# Reshaping a minibinder for a helical surface of CymR

A protein surface that mixes nonpolar patches with charged side chains poses an awkward problem: a binder must cover the patches without stranding the neighboring charges away from water. This site on the HTH-type transcriptional regulator CymR, from Pseudomonas putida, was such a surface, with tryptophan, methionine and alanines set among glutamates, lysines and arginines.

Target sequence: MSPKRRTQAERAMETQGKLIAAALGVLREKGYAGFRIADVPGAAGVSRGAQSHHFPTKLELLLATFEWLYEQITERSRARLAKLKPEDDVIQQMLDDAAEFFLDDDFSISLDLIVAADRDPALREGIQRTVERNRFVVEDMWLGVLVSRGLSRDDAEDILWLIFNSVRGLAVRSLWQKDKERFERVRNSTLEIARERYAKFKR

Starting minibinder, 66 residues: NKMDEVDKYIYMQLLKKYKKKGKLSEELIEKMAELSGGFTPEEIKQMLESGVVSDEMMEKFRKLFA

Here is the predicted structure of the unmutated complex.
């Protein structure tokens, strides 16, 4: 019946989580261009001192928020891969995984920060590290699955890049023009082409 | 039974701590179960220790992190 006691580590994680959730909310509402660290403590329901203790700078908070965004999506990808069965349509599973990542509403936040990083070396370094720890790992796991099913590394890479870049292109297009029918046709064509190559490349 | 953003964050930090150290205390496993709202402590422990995840557990995971 008693509330669970909260350790110092749990209190710190809760405060960090509140700050990151608030930062993500500000990014959703105002984008990178409108992001001000001063807006975050109030939105998080914590003091400015708590914000400064955990994330002293705008850069540190943005990088923690970007990492959080990528970690959530990456863990969904890992769960999908962990559940994958030999009889599953691996091509459909890869496309669904790509769609969950690239067509997520928050993907535009990722793009916003990636574009900003082009002119900001410190931001770029942190973003690159997050992408390496998350997306490249997931991509390597998919390549491993395809290779384990009989494809050469080169053929597996061809299929991966076909699927992921096709979905990534749809995601970018959707930022200013959504055409659900056209997008579904492209997804279906991508599946058809990828399935045909997979069947041909398999030993 | 979707987790709120802060609860998701705490859950994921505990998962990262397990992956780095290879263990969590029973108290922290109970906290992960509490935060999930859908897993028992035994399910959490089984998932962490064995690495085998049932179809039922995967469906719970997808719903909670949707």
């Amino acid at each position: 019946m008693s509330p669970k006691r909260r350790t110092q580590a749990e209190r710190a994680m809760e405060t960090q989580g509140k700050l990151i959730a608030a930062a993500l909310g500000v990014l959703r509402e105002k984008g990178y261009a409108g992001f001000r660290i001063a807006d975050v403590p109030g939105a998080a329901g914590v003091s400015r001192g708590a914000q400064s203790h955990h994330f002293p700078t705008k850069l540190e908070l943005l990088l923690a928020t970007f990492e959080w965004l990528y970690e959530q999506i990456t863990e969904r990808s890992r769960a999908r891969l962990a559940k994958l069965k030999p009889e599953d349509d691996v091509i459909q599973q890869m496309l669904d995984d790509a769609a969950e990542f690239f067509l997520d509403d928050d993907f535009s936040i990722s793009l916003d920060l990636i574009v900003a990083a082009d002119r900001d070396p410190a931001l770029r370094e942190g973003i690159q590290r997050t992408v390496e720890r998350n997306r490249f790992v997931v991509e390597d796991m998919w390549l491993g699955v395809l290779v384990s099913r009989g494809l050469s590394r080169d053929d597996a890479e061809d299929i991966l890049w076909l699927i992921f870049n096709s979905v990534r292109g749809l995601a970018v297009r959707s930022l200013w023009q959504k055409d659900k029918e056209r997008f579904e046709r492209v997804r279906n064509s991508t599946l058809e082409i990828a399935r045909e190559r997979y069947a041909k490349f398999k030993r | 039974n979707k987790m709120d953003e802060v609860d998701k964050y705490i859950y994921m930090q505990l998962l990262k701590k397990y992956k780095k150290k290879g263990k969590l205390s029973e108290e922290l496993i109970e906290k992960m179960a509490e935060l999930s709202g859908g897993f028992t402590p035994e399910e959490i422990k089984q998932m962490l220790e064995s690495g085998v995840v049932s179809d039922e557990m995967m469906e719970k995971f997808r719903k909670l992190f949707a």

All structures and binding effects described here were predicted by computation, and none was measured. Each mutant was built on and compared with the parent sequence, meaning the best design up to that point. CymR residues are labeled as the target's, and all others belong to the binder.

## 1. K19E/K31I/E34W

The call for K19E/K31I/E34W was that predicted binding went down. Lys19 in helix 1 had sat near target Arg78, and Lys31 in helix 2 near target Arg6, while Glu34 had grazed target Lys4. Removing like-charge pairs can relieve repulsion, but this mutant could not be placed reliably on the target, so its contacts offered no explanation. The starting design remained the parent sequence.

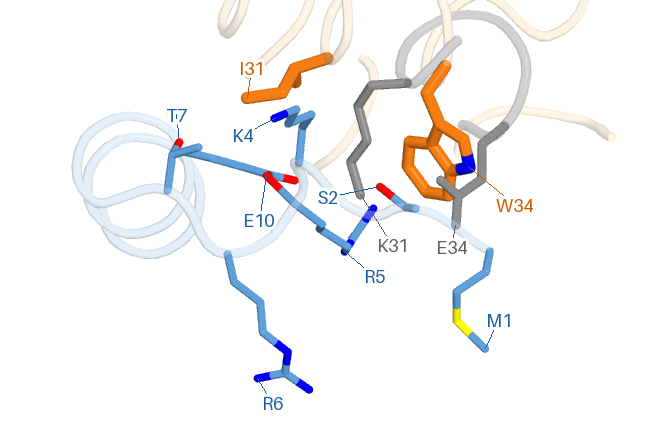
K31I and E34W near target Lys4, Arg6 and Glu10, with old side chains in gray, new ones in orange and target residues in blue. Dashes in these pictures mark polar contacts in a single prediction; only those that persist from model to model count as bonds in the text.

## 2. E5V/M12F/D55P

Under E5V/M12F/D55P, predicted affinity held steady. In helix 1, Val5 lay against target Ala21 and Trp68 as Glu5 had, but without the hydrogen bond to the tryptophan. Phe12 kept methionine's contacts with target Trp68 and Glu75 and also reached target Glu71 and Gln72. Position 55 in helix 4 had no lasting partner before or after. Touching more residues brought no clear benefit, and the substitutions were dropped.

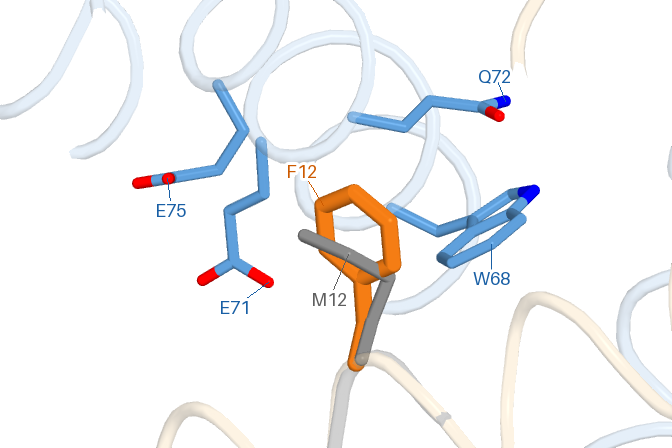
M12F among target Trp68, Glu71, Gln72 and Glu75.

## 3. E5V/K31Y/A66S

Given E5V/K31Y/A66S, the mutant was expected to far surpass the parent sequence in binding. Where Lys31 had held a positive charge near target Arg6, Tyr31 rested against both that arginine and target Glu10. Val5 again touched target Ala21 and Trp68, and the terminal Ser66, like alanine, only brushed target Arg76. Elsewhere, Leu15 met target Glu75, Leu28 met target Glu10, and Glu59 formed a salt bridge with target Lys83.

Since E5V had also appeared in a neutral mutant, trading repulsion for aromatic packing at position 31 was the likeliest explanation, though it was not isolated. All three substitutions were carried forward.

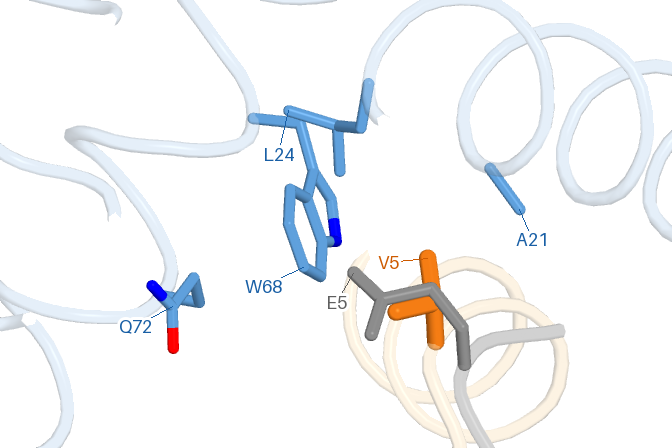
E5V beside target Ala21, Leu24, Trp68 and Gln72.

## 4. D4N/V5I/I10V

With D4N/V5I/I10V, the binder was expected to bind about as tightly. The larger Ile5 added target Leu24 to valine's contacts, while the smaller Val10 in helix 1 still reached target Met13 and Glu14. Loop position 4 made no persistent contact in either form. Positions 5 and 10 seemed to tolerate either branched side chain, and the parent sequence stood.

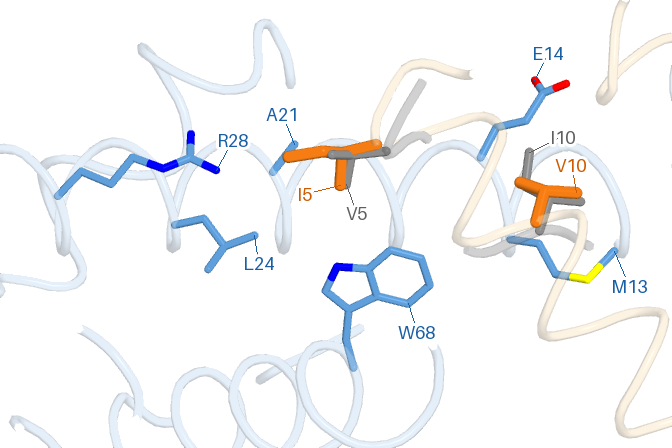
V5I and I10V with target Met13, Glu14, Ala21, Leu24 and Trp68.

## 5. L28H/M58H/R62Y

L28H/M58H/R62Y left modelled binding level with the parent sequence. His28 in helix 2 kept leucine's contact with target Glu10. In helix 4, His58 touched target Ala82 and Lys83 instead of target Ala79. Arg62 had paired with target Glu100 while lying near the like-charged target Arg80; Tyr62 hydrogen-bonded to both and leaned on target Ala79 and Arg80. These gains may have been offset by the lost salt bridge and by packing lost at Val6, Phe61 and Phe65. Nothing was retained.

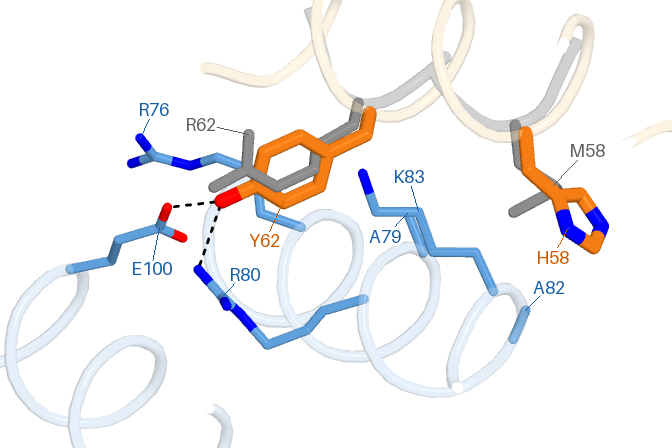
R62Y and M58H with target Ala79, Arg80, Ala82, Lys83 and Glu100.

## 6. I10V/L15M/E59S

For I10V/L15M/E59S, the binding prediction came out flat. Val10 preserved the contacts with target Met13 and Glu14, and Met15 in helix 1 took leucine's place against target Glu75. Ser59 in helix 4 gave up the salt bridge to target Lys83, and Arg62 lost its own to target Glu100. Those ion pairs may have been worth little, as is common where water competes for the charges. The parent sequence was unchanged.

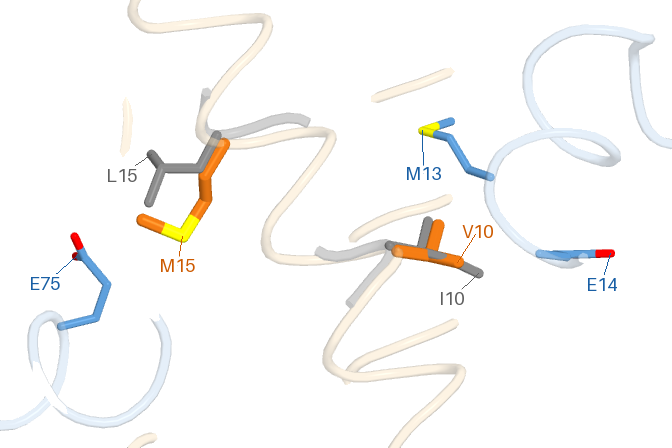
I10V and L15M with target Met13, Glu14 and Glu75.

## 7. M12F/F65M/S66A

Under M12F/F65M/S66A, computed affinity went down. Phe12 added target Trp68 and Gln72 to the contacts Met12 made in this background. Near the end of helix 4, Phe65 had lain against target Gln72 and Arg76, with a backbone hydrogen bond to the arginine; Met65 kept only the packing against that arginine. Position 66 still just skimmed it. Because M12F had been tolerated in mutant 2, suspicion fell on the loss of the ring at 65. The mutant was set aside.

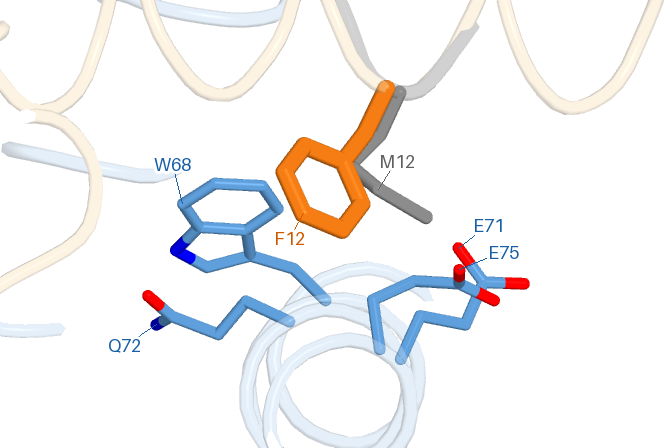
M12F beside target Trp68, Glu71, Gln72 and Glu75.

## 8. Y31K/M57L/S66A

Given Y31K/M57L/S66A, the mutant was expected to fall short of the parent sequence in binding. Lys31 surrendered tyrosine's packing against target Arg6 and Glu10 and put a positive charge back beside the arginine. Position 57 in helix 4 had no regular partner either way, and Ala66 gained a backbone hydrogen bond to target Arg76. Position 31 therefore looked the most probable source of the decline, and the parent sequence stayed.

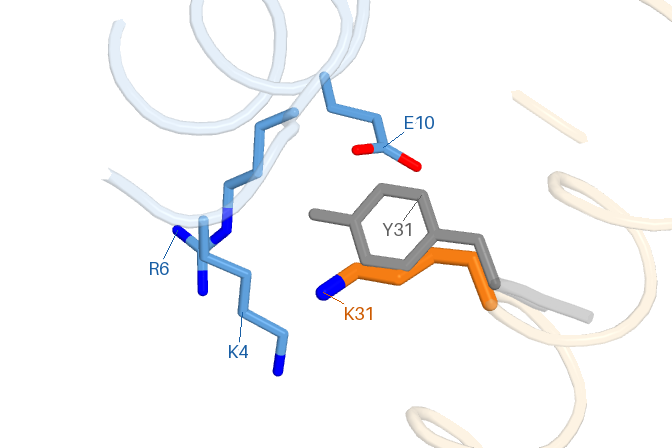
Y31K near target Lys4, Arg6 and Glu10.

## 9. K8L/F65H

With K8L/F65H, the binder was expected to bind much less tightly. Lys8 in helix 1 had rested on target Trp68, and Phe65 on target Gln72 and Arg76. No trustworthy arrangement of the new complex emerged, leaving the cause uncertain. Lysine can interact favorably with an aromatic ring, and histidine is smaller and more polar than phenylalanine, so either substitution could have been costly. Neither was kept.

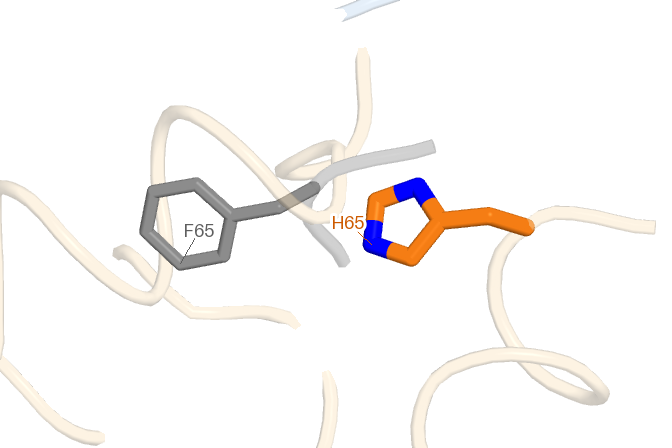
F65H, with the old binder superimposed on the new pose and no target residue near enough to draw.

## 10. V6N/Y31D/D55F

V6N/Y31D/D55F made predicted binding deteriorate sharply versus the parent sequence. Val6 in helix 1 had nestled against target Glu14, Gly17 and Lys18, Tyr31 had covered target Arg6 and Glu10, and Asp55 had paired with target Lys85. The mutant's placement was too uncertain to reveal new contacts. A polar amide in a snug spot, a lost ring and a lost ion pair were all plausible liabilities. The mutant was discarded.

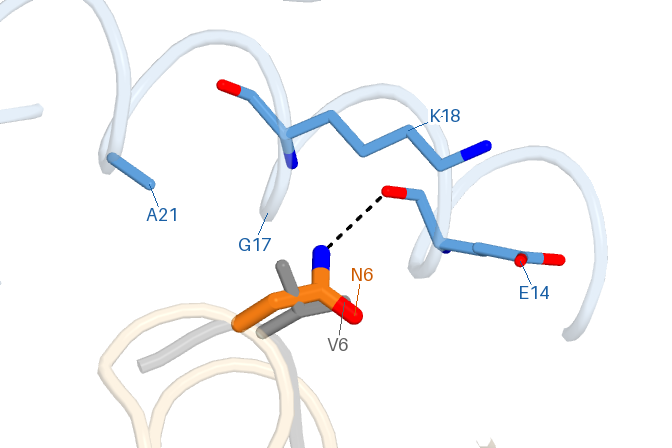
V6N with target Glu14, Gly17, Lys18 and Ala21.

## 11. M12I/V52F/R62E

The call for M12I/V52F/R62E was a rise in predicted binding. Met12 had touched target Glu71 and Glu75, whereas Ile12 met target Trp68, Glu71 and Gln72. In a loop, Phe52 reached target Ala79, where valine had made no lasting contact. Glu62 shed arginine's pairing with target Glu100 and its like-charge proximity to target Arg80, and replaced Glu59 as the partner of target Lys83. Added nonpolar cover and better charge matching could both have contributed. All three substitutions entered the parent sequence.

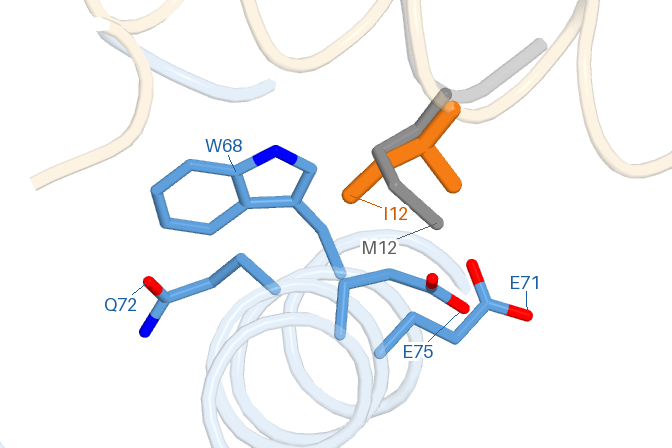
M12I among target Trp68, Glu71, Gln72 and Glu75.

## 12. K17L/K19R/E59D

Under K17L/K19R/E59D, modelled affinity went up. Asp59 formed a salt bridge with target Lys83, which the longer Glu59 had ceased to do. Arg19, like lysine, paired with target Glu75 while sitting near target Arg78, and position 17 in helix 1 had no consistent contact before or after. The new ion pair may have helped, but losing one here had been tolerated in mutant 6, so the contacts explained the gain only in part. All three substitutions were kept.

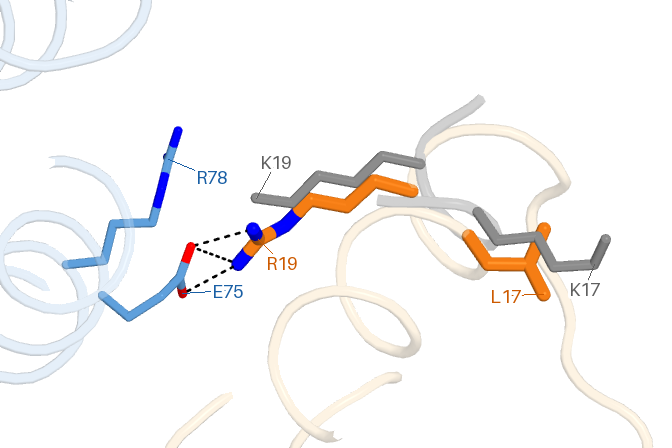
K19R and K17L with target Glu75 and Arg78.

## 13. L14I/M58D

Given L14I/M58D, the mutant was expected to trail the parent sequence in binding. Ile14 in helix 1 still touched target Met13. Asp58 formed a salt bridge with target Lys83 but lost methionine's contact with target Ala79, and Val6, Gln13 and Leu15 also lost packing. With Asp59 and Glu62 already serving that lysine, another carboxylate may have cost more in repulsion and lost hydration than it returned. Both substitutions were dropped.

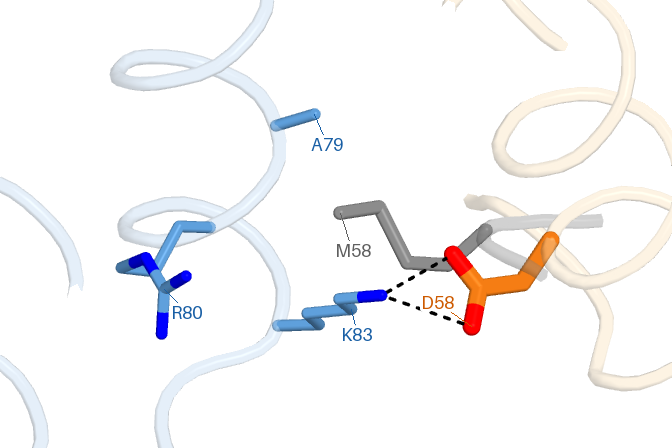
M58D near target Ala79, Arg80 and Lys83.

## 14. V5E/L28M/Y31K

With V5E/L28M/Y31K, the binder was expected to bind far less tightly. Glu5 regained its hydrogen bond to target Trp68 but brought a charge against that ring and target Ala21. Met28 left target Glu10 and only grazed target Ala9, while Lys31 touched target Glu10 but no longer covered target Arg6. Tyr9 also lost its hydrogen bond to target Gln16. The result fitted a preference for tyrosine at 31, although the other substitutions may have shared the blame. The parent sequence was retained.

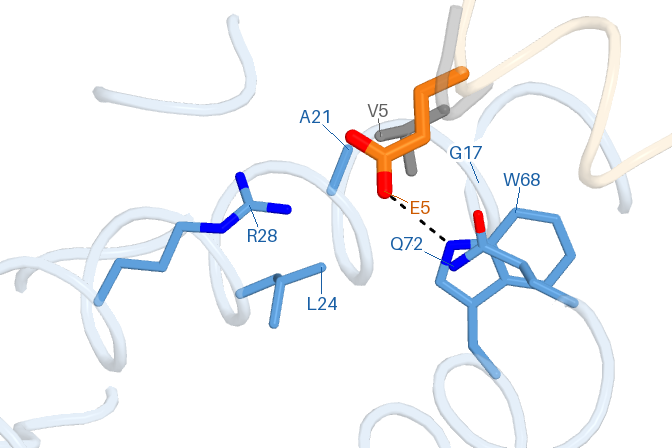
V5E beside target Ala21, Leu24, Arg28 and Trp68.

## 15. I10V/M58A

I10V/M58A improved computed binding over the parent sequence. Both smaller side chains kept their partners: target Met13 and Glu14 for Val10, and target Ala79 and Lys83 for Ala58. Around them, Tyr31 gained a hydrogen bond to target Glu14, Phe52 reached target Arg78, and Phe61 shifted from target Ala79 to target Arg76, while Ile12 and Phe65 left target Gln72.

I10V had appeared in two neutral mutants, which pointed tentatively to Ala58, a small, helix-favoring residue that may have let its neighbors settle differently. Both substitutions were kept.

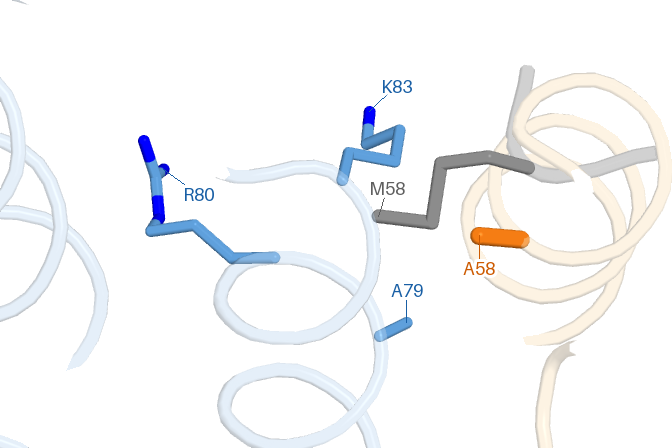
M58A near target Ala79, Arg80 and Lys83.

## The final design

Mutant 15 was the best overall, with a confidently modelled interface and far better predicted binding than the starting design. It carried E5V/I10V/M12I/K17L/K19R/K31Y/V52F/M58A/E59D/R62E/A66S.

Final sequence: NKMDVVDKYVYIQLLKLYRKKGKLSEELIEYMAELSGGFTPEEIKQMLESGFVSDEMADKFEKLFS

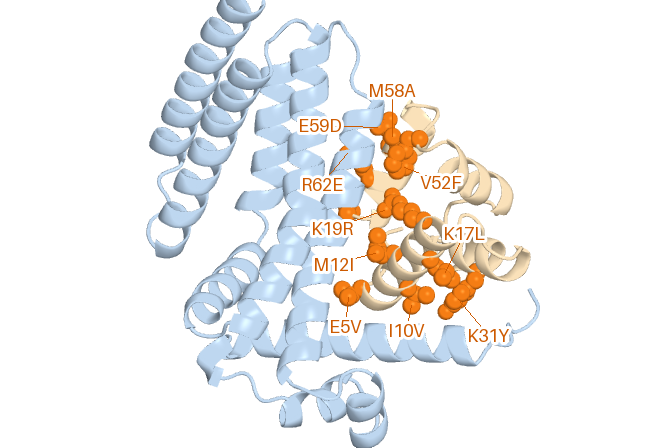
The whole final complex, with the target in pale blue, the binder in pale orange and side chains that differ from the start as orange spheres.

## What CymR wanted from a binder

Because substitutions always came in groups, the preferences at single positions remained inferences. Along helix 1, the predictions favored branched nonpolar residues: Val5 and Ile12 around target Trp68, Val6 against target Gly17 and Lys18, and Val10 beside Leu14 on target Met13. Lys8 and Tyr9 also covered the tryptophan, with Tyr9 hydrogen-bonding to target Gln16. The positive Lys16 and Arg19 matched the acidic strip of target Glu67, Glu71 and Glu75.

In helix 2, the predictions consistently favored Tyr31 against target Arg6 and Glu10. Farther along, the favored design laid aromatic rings at 52, 61 and 65 over the target helix from Glu75 to Ala82, with a small neutral residue at 58 and acids at 55, 59 and 62 facing target Lys83 and Lys85.

The predictions disfavored mutants that replaced Tyr31 or Phe65 or placed an acid at 58. More tentatively, they argued against a charge at 5, a polar residue at 6 and the loss of Lys8. An added hydrogen bond or salt bridge was no assurance of tighter predicted binding, particularly when packing was lost along with it.